User: What surface of the target does this nanobody cover? The target is bacterial [ribosomal protein uS5]-alanine N-acetyltransferase.

Target sequence: MKLPELQTERLLLRLPNIEDVPSLLDYHKRNRLHLKPFSPVFPEDFFTAEYWRVKVEGSIDEFHLGLACRFFLFPLDDPERVVGHCSFSQVFRGVFHACYLGYTVDRELEGGGYMREGLREAIRYMFEEWNLHRIMANYLPHNVRSGRLLRHLGFVPEGYARDYLLIDGKWEDHILTSLTNYQWRSDG

Starting nanobody: QVQLVESGGGSVQAGGSLRLSCAASGKTFSVYAMGWFRQAPGKEREGVAALNLGDGSTYYADSVKGRFTVSLDNAKNTVYLQMNSLKPEDTALYYCAAFEWERYGSSYSTSYTYWGQGTQVTVSA

This is the structural model for those sequences.
């Protein structure tokens, strides 16, 4: 598969490369406190160039093996600045044909529709090019912004998972949601 | 921590076969996929084959489809790469990799990759 470059009205979505490491560090440092209540405790080396170099290389490896597709978001008018990510991971085939979605956006861009815009195009790509049947996205019940975004993208609640993930040092419940591709094709 | 130990490399004539093994130990319950990569001198590392441990699905690079088969022995936590009909172009250092489950389900979909030391495969004309 060729590495994708997706363009929306305001965003470029693509996989990271080694030259992005400074911008990846900057994004995570700028958003550290904003994201903390909704994120796992990060490893001690999370805010180092070496950590992100390894992660960039790993994300390319996962893509080439069909295991994950981890986009970062760049504004078209500032295409070297990371302003978010959306990652499609743990791709399973067989009778499942599905993956998990995680995402964050820069605090400065919240409320501007950027993640909705980016995810709409990224989801289209995953359904059309990866021919997935379902995408699952799970969110903290008190993360109202995430719940609203997923609803606007057409995700439907499927369940409630108790003590689902260790977030900011606490086991947290999650609302389980999914989006179904009704145009999914059997390939033979 | 996951440790990977590869074996089975060596020299073979074109048309021959080899079977590579990758034994995994440590916190292997966190691994959802294992794969084989190769790097020839002066070339970039390329993915060769992979096995998703959750659903049993496999991936093969176009250059090895029909010749290579990846498989799992659950009892030994060992992934195999059966390489048949070997060509000189298959000459490379072959690496095993293990892909860890993401600890976070929603905000940060990241994974760790563990690598073995590599095993040399040389195919002579």
């Amino acid at each position: 598969m060729k590495l994708p470059e997706l363009q929306t009205e305001r965003l470029l979505l693509r996989l990271p490369n080694i030259e992005d490491v400074p911008s990846l560090l900057d994004y995570h440092k700028r958003n550290r406190l904003h994201l903390k209540p909704f994120s796992p405790v990060f490893p001690e080396d999370f805010f180092t160039a070496e950590y992100w170099r390894v992660k960039v290389e790993g994300s390319i490896d996962e893509f080439h093996l069909g295991l994950a597709c981890r986009f970062f978001l760049f504004p078209l008018d500032d295409p070297e600045r990371v302003v978010g990510h959306c990652s499609f991971s743990q791709v399973f085939r067989g009778v499942f044909h599905a993956c998990y979605l995680g995402y964050t956006v820069d605090r400065e861009l919240e409320g501007g529709g950027y993640m909705r815009e980016g995810l709409r195009e990224a989801i289209r790509y995953m359904f059309e090019e990866w021919n997935l049947h379902r995408i699952m996205a799970n969110y903290l019940p008190h993360n109202v912004r995430s719940g609203r975004l997923l609803r606007h993208l057409g995700f439907v609640p499927e369940g409630y998972a108790r003590d689902y993930l260790l977030i900011d040092g606490k086991w947290e419940d999650h609302i389980l949601t999914s989006l179904t591709n009704y145009q999914w094709r059997s390939d033979g | 921590q996951v440790q990977l130990v590869e074996s089975g490399g060596g020299s073979v004539q074109a048309g021959g076969s080899l079977r590579l093994s990758c034994a995994a130990s440590g916190k292997t319950f966190s691994v959802y996929a294992m794969g084989w990569f190769r790097q020839a001198p002066g070339k970039e590392r390329e993915g060769v084959a992979a096995l998703n441990l959750g659903d049993g699905s496999t991936y093969y690079a176009d250059s090895v489809k029909g010749r290579f088969t990846v498989s799992l022995d659950n009892a030994k936590n060992t992934v195999y790469l059966q390489m048949n009909s070997l060509k000189p172009e298959d000459t490379a250092l072959y690496y095993c990799a293990a892909f860890e489950w993401e600890r976070y389900g929603s905000s940060y979909s990241t994974s760790y990759t563990y690598w073995g030391q590599g095993t040399q495969v040389t195919v002579s004309a």

Reply: The framework and all three CDR loops gather around the target's helix and loop from Lys55 to Leu67. CDR2 also meets target Phe92 and Arg93, while CDR3 reaches toward target His28, Phe42 and the neighboring strands. All structures and binding outcomes here are computed rather than measured. Numbering is sequential along each chain, not by an antibody scheme.

User: What does the binder mutation Tyr59→Met do?

Reply: In CDR2, Tyr59 hydrogen-bonds to the backbone of target His64 and rests on Leu65. The mutation is predicted to be tolerated, and the starting design remains the current lead. Methionine loses the bond but keeps the Leu65 contact, suggesting that nonpolar packing is enough here.

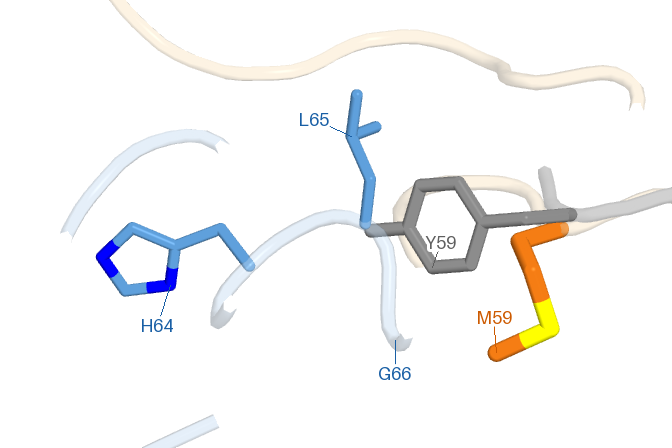
Tyr59→Met, with the old side chain gray, the new one orange, and target His64, Leu65 and Gly66 blue. Each close-up shows one of several predicted models, with close polar atoms joined by dashes; the discussion ignores those that don't recur across predictions.

User: And Tyr59→His + Phe99→Thr + Glu102→Leu?

Reply: Besides Tyr59, this changes two CDR3 residues: Phe99, which covers target Asp61, Glu62, Leu65 and Leu67, and Glu102, which has no consistent partner. Predicted binding is far weaker, so the candidate is dropped. Its placement is uncertain. Losing aromatic packing may contribute, but no single mutation can be blamed.

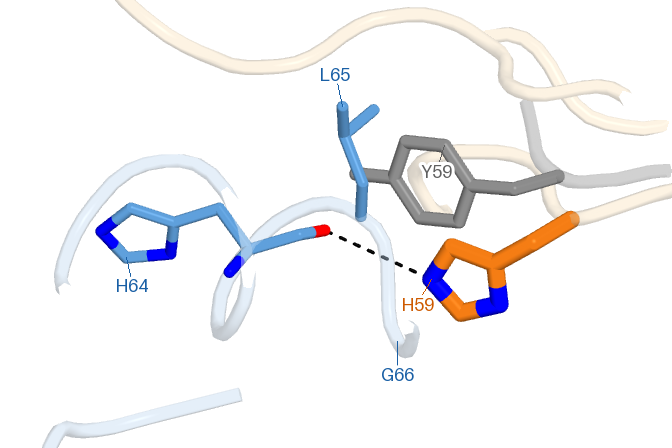
Tyr59→His beside target His64, Leu65 and Gly66.

User: What about Tyr108→Ser?

Reply: Tyr108 in CDR3 hydrogen-bonds to target His28 and nestles among Leu35, Phe42, His85 and Thr104. Computed binding goes down. The complex cannot be modelled reliably, but serine is probably too small for this pocket.

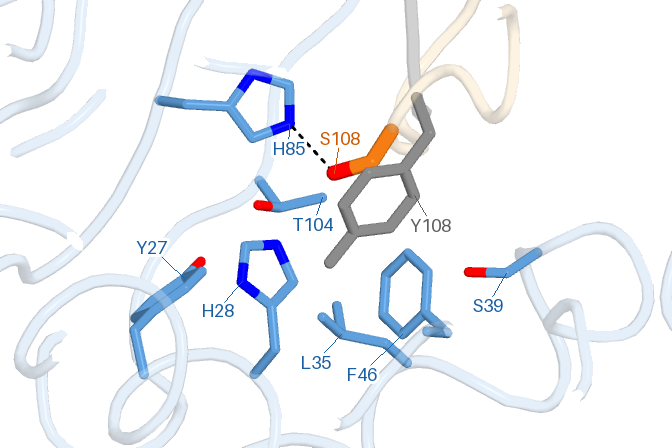
Tyr108→Ser among target His28, Leu35, His85 and Thr104.

User: And Tyr108→Thr?

Reply: This removes the same ring from the same pocket. The candidate is a poorer predicted binder, so tyrosine stays. Placement is again uncertain; threonine presumably also lacks the bulk to replace a ring.

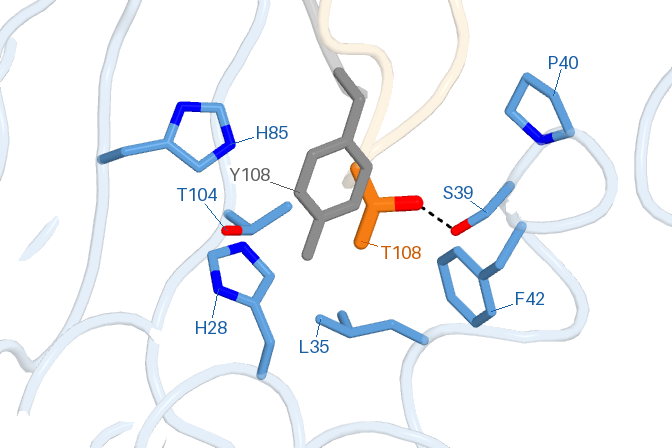
Tyr108→Thr among target His28, Leu35 and Phe42.

User: How does Ser107→Asp fare?

Reply: Ser107 in CDR3 only grazes target His85 and Gly102 through Thr104. Predicted affinity is essentially unchanged, and serine stays. Aspartate hydrogen-bonds to target Asn143 and Ser146 and pairs backbones with Tyr103, but the cost of stripping water from its charge may cancel those gains.

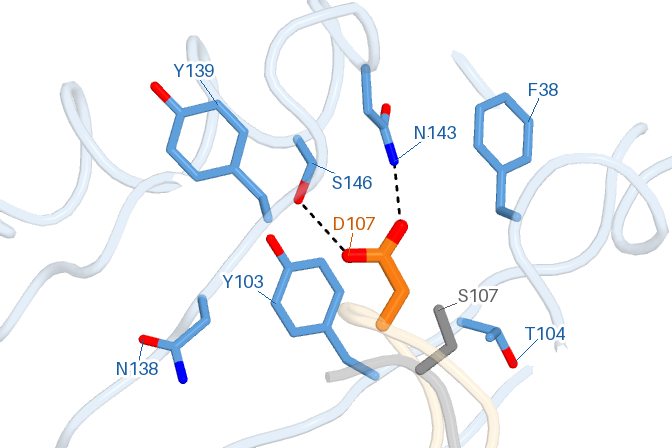
Ser107→Asp near target Tyr103, Asn143 and Ser146.

User: What happens with Thr110→Tyr?

Reply: Thr110 in CDR3 leans on target Lys55. Predicted affinity increases, making this the current lead. Tyrosine hydrogen-bonds to the backbone of target Pro40 and lies against Pro40, Val41, Phe42, Pro43 and Phe46. Covering that hydrophobic loop probably outweighs the hydrogen bonds lost elsewhere.

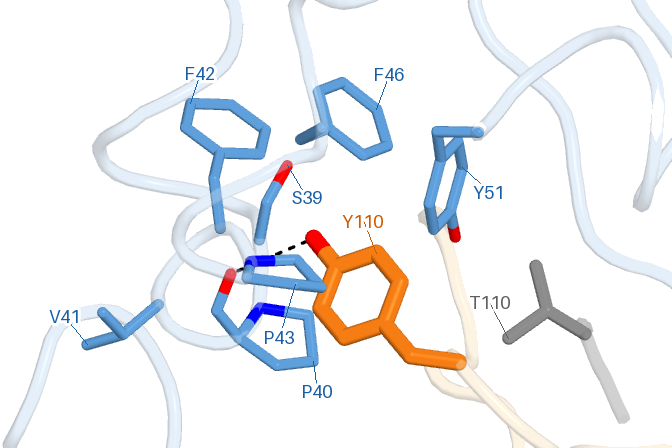
Thr110→Tyr, with the old binder overlaid on the new pose, beside target Pro40, Phe42 and Phe46.

User: And Ser57→Trp?

Reply: Ser57 in CDR2 hardly reaches target Arg93. The mutation is predicted to be advantageous and is carried forward. Tryptophan lies against Arg93, whose flat, charged end likely suits a broad aromatic ring.

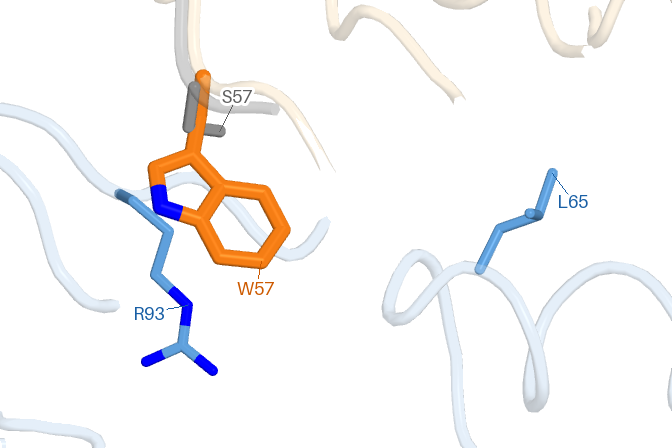
Ser57→Trp near target Leu65 and Arg93.

User: What about Tyr110→Asn?

Reply: Tyr110 covers the target's Pro40 loop. Predicted binding is weaker, so tyrosine is retained. Asparagine merely brushes target Val41 and Pro43, supporting the idea that this patch needs a large nonpolar surface.

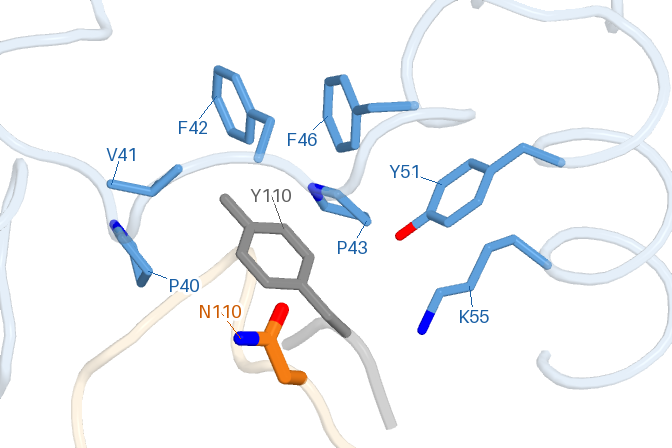
Tyr110→Asn beside target Pro40, Val41 and Pro43.

User: What does Tyr108→Phe + Ser111→Tyr + Thr113→Ile do?

Reply: In CDR3, Tyr108 now hydrogen-bonds to target His28 and Thr104, Ser111 bonds through its backbone to target Lys55, and Thr113 has no regular partner. Computed binding goes up, and all three join the current lead. Phe108 fills the pocket without a hydroxyl. Tyr111 keeps the backbone bond and adds packing and hydrogen bonds with target Glu62 and Arg70, while Ile113 meets target Gly58. Fuller coverage of the helix may explain the gain, though individual contributions cannot be separated.

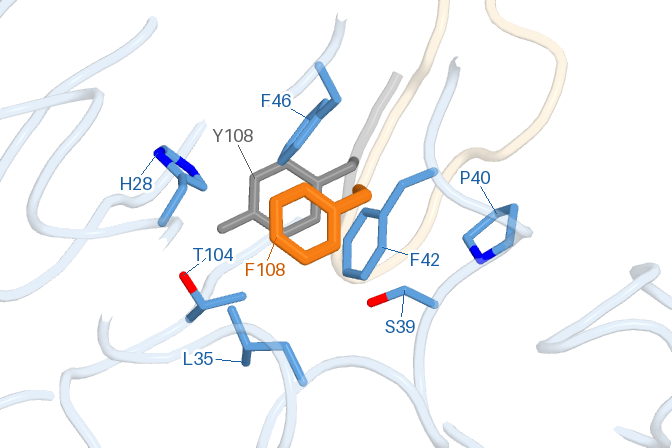
Tyr108→Phe among target His28, Leu35, Phe42 and Phe46.

User: And Glu102→Gln?

Reply: Binder Glu102 now forms a salt bridge with target Arg70 and hydrogen bonds with Ser89 and Gln90, but sits near the negative Glu62. Computed binding holds level, and glutamate stays. Glutamine keeps only its backbone bond to Gln90; relief from repulsion may offset the lost attraction.

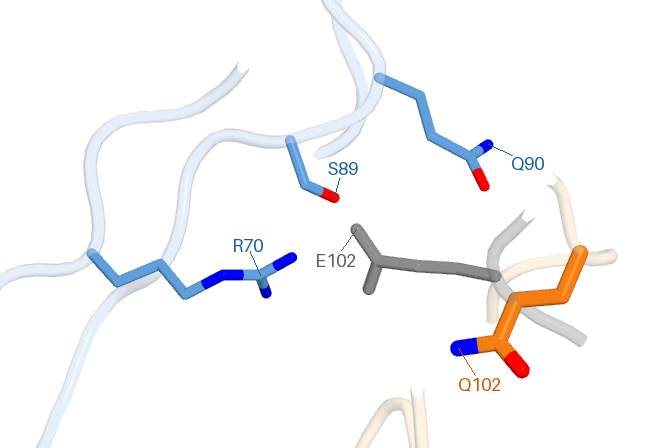
Glu102→Gln near target Arg70, Ser89 and Gln90.

User: What about Glu102→Tyr?

Reply: This replaces the same salt-bridging glutamate. Predicted binding is about the same, leaving the current lead in place. Tyrosine hydrogen-bonds to target Arg70 and Ser89 and preserves the Gln90 contacts, so a charge seems optional here.

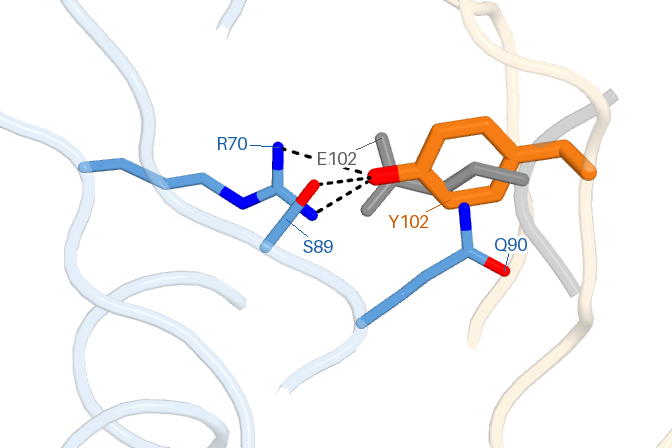
Glu102→Tyr near target Arg70, Ser89 and Gln90.

User: How does Trp57→Ser fare?

Reply: Trp57 at this stage touches target Leu65, Gly66 and Arg93. Predicted affinity decreases sharply, so tryptophan stays. Serine only skims Arg93, probably leaving that surface uncovered.

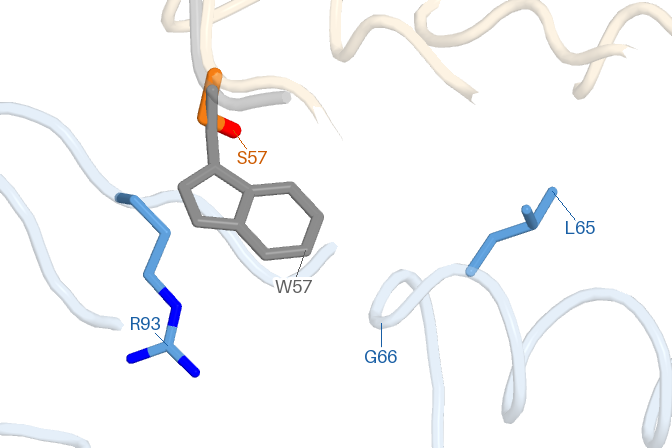
Trp57→Ser beside target Leu65, Gly66 and Arg93.

User: And Asp55→Trp?

Reply: Asp55 in CDR2 sits against target Phe92 and Arg93, hydrogen-bonding to the latter's backbone. The mutation is predicted to be damaging and is dropped. Tryptophan contacts target Val95 instead, and binder Asn52 loses its bond to the target's Val91 backbone. The added bulk seems to disrupt a close polar fit.

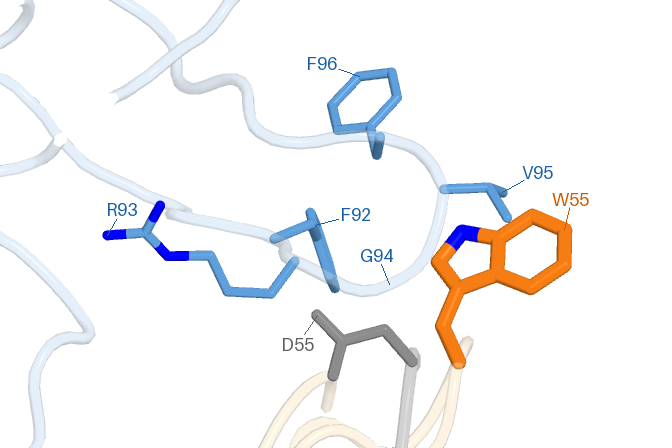
Asp55→Trp near target Phe92, Arg93 and Val95.

User: What happens with Tyr104→Pro?

Reply: Tyr104 in CDR3 makes only glancing contact with target Leu165. This candidate is a better predicted binder and becomes the current lead. Proline rests on target Tyr100, and binder Ser106 gains backbone-to-backbone hydrogen bonds with target Tyr103 and Asn138. Proline's rigidity may shape the loop for that pairing.

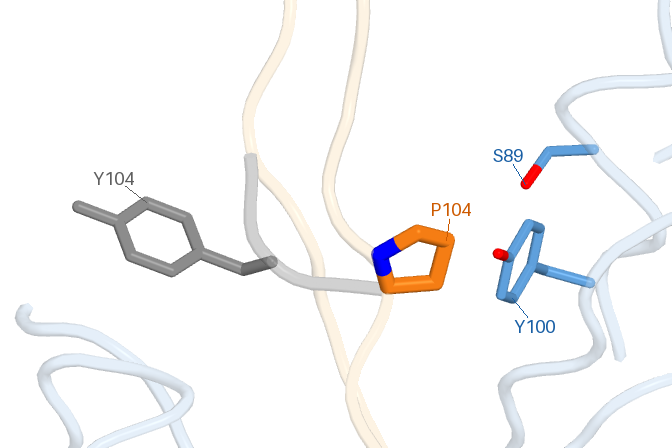
Tyr104→Pro, with the old binder overlaid on the new pose, near target Ser89 and Tyr100.

User: What does Trp57→Ser do in this background?

Reply: Here Trp57 rests only on target Arg93. Computed binding goes down, and tryptophan is kept. Serine makes no lasting contact, suggesting that the Arg93 packing matters in itself.

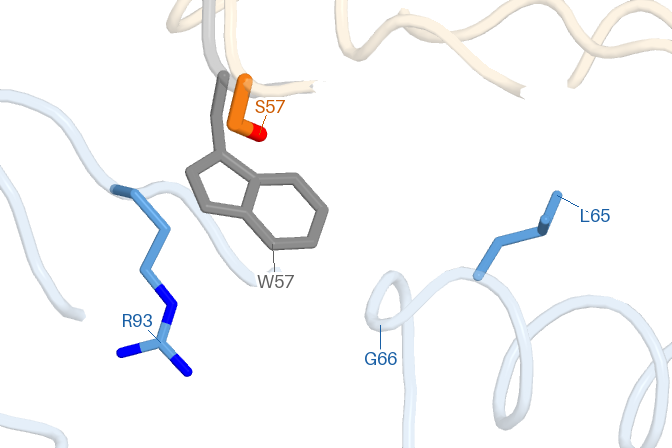
Trp57→Ser with target Leu65, Gly66 and Arg93.

User: And Gly54→Tyr + Glu102→Gln + Arg103→Tyr?

Reply: Gly54 in CDR2 grazes target Phe92. In CDR3, Glu102 engages target Arg70, Ser89 and Gln90, while Arg103 lies on target Tyr164 and Leu165. Predicted binding is far weaker, so the current lead stands. Binder Tyr54 finds no stable partner, Gln102 keeps only its backbone bond, and binder Tyr103 touches target Pro40 and Leu165. Binder Asn52 and Ser106 lose their bonds to the target backbone. Since Glu102→Gln alone is tolerated in an earlier background, the tyrosines or the combination may be distorting the loops.

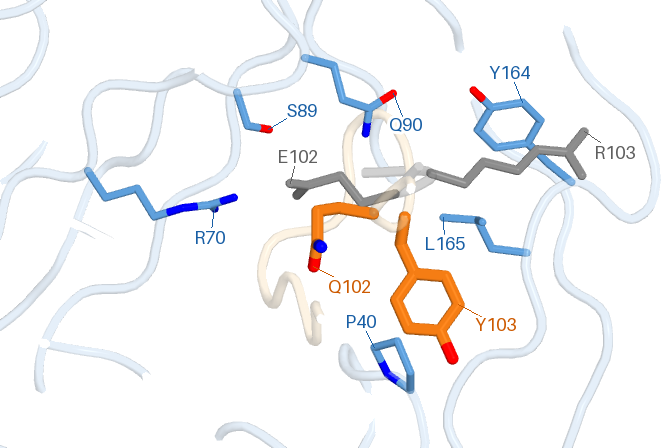
Glu102→Gln + Arg103→Tyr near target Pro40, Arg70, Gln90 and Leu165.

User: Which design comes out best overall?

Reply: The one carrying Ser57→Trp + Tyr104→Pro + Tyr108→Phe + Thr110→Tyr + Ser111→Tyr + Thr113→Ile. It is a far better predicted binder than the start, with a confidently modelled interface.

Its sequence: QVQLVESGGGSVQAGGSLRLSCAASGKTFSVYAMGWFRQAPGKEREGVAALNLGDGWTYYADSVKGRFTVSLDNAKNTVYLQMNSLKPEDTALYYCAAFEWERPGSSFSYYYIYWGQGTQVTVSA

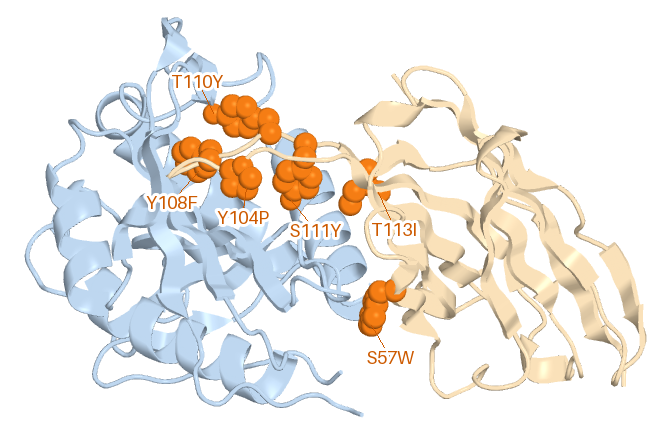
The final complex, with the target pale blue, the binder pale orange, and side chains that differ from the start as orange spheres.

User: So what does this target want from a binder?

Reply: The predictions favor aromatic side chains at three binder positions: tryptophan at 57 against target Arg93, tyrosine at 110 on the target's Pro40 loop, and a ring at 108 in the pocket by target His28 and Leu35. They also favor proline at 104, apparently to support backbone pairing. Binder Tyr111 and Ile113, favored as a set with Phe108, extend coverage of the target helix. That helix also meets binder Phe37, Phe99 and Trp115, and binder Arg45 forms a salt bridge with target Asp61, though none of these four is varied alone.

There is latitude for methionine at 59, aspartate at 107, and glutamine or tyrosine at 102, without predicted gain. The predictions disfavor small polar residues at 57, 108 and 110, tryptophan in place of Asp55, and combinations that remove the Phe99 ring or put tyrosines at 54 and 103.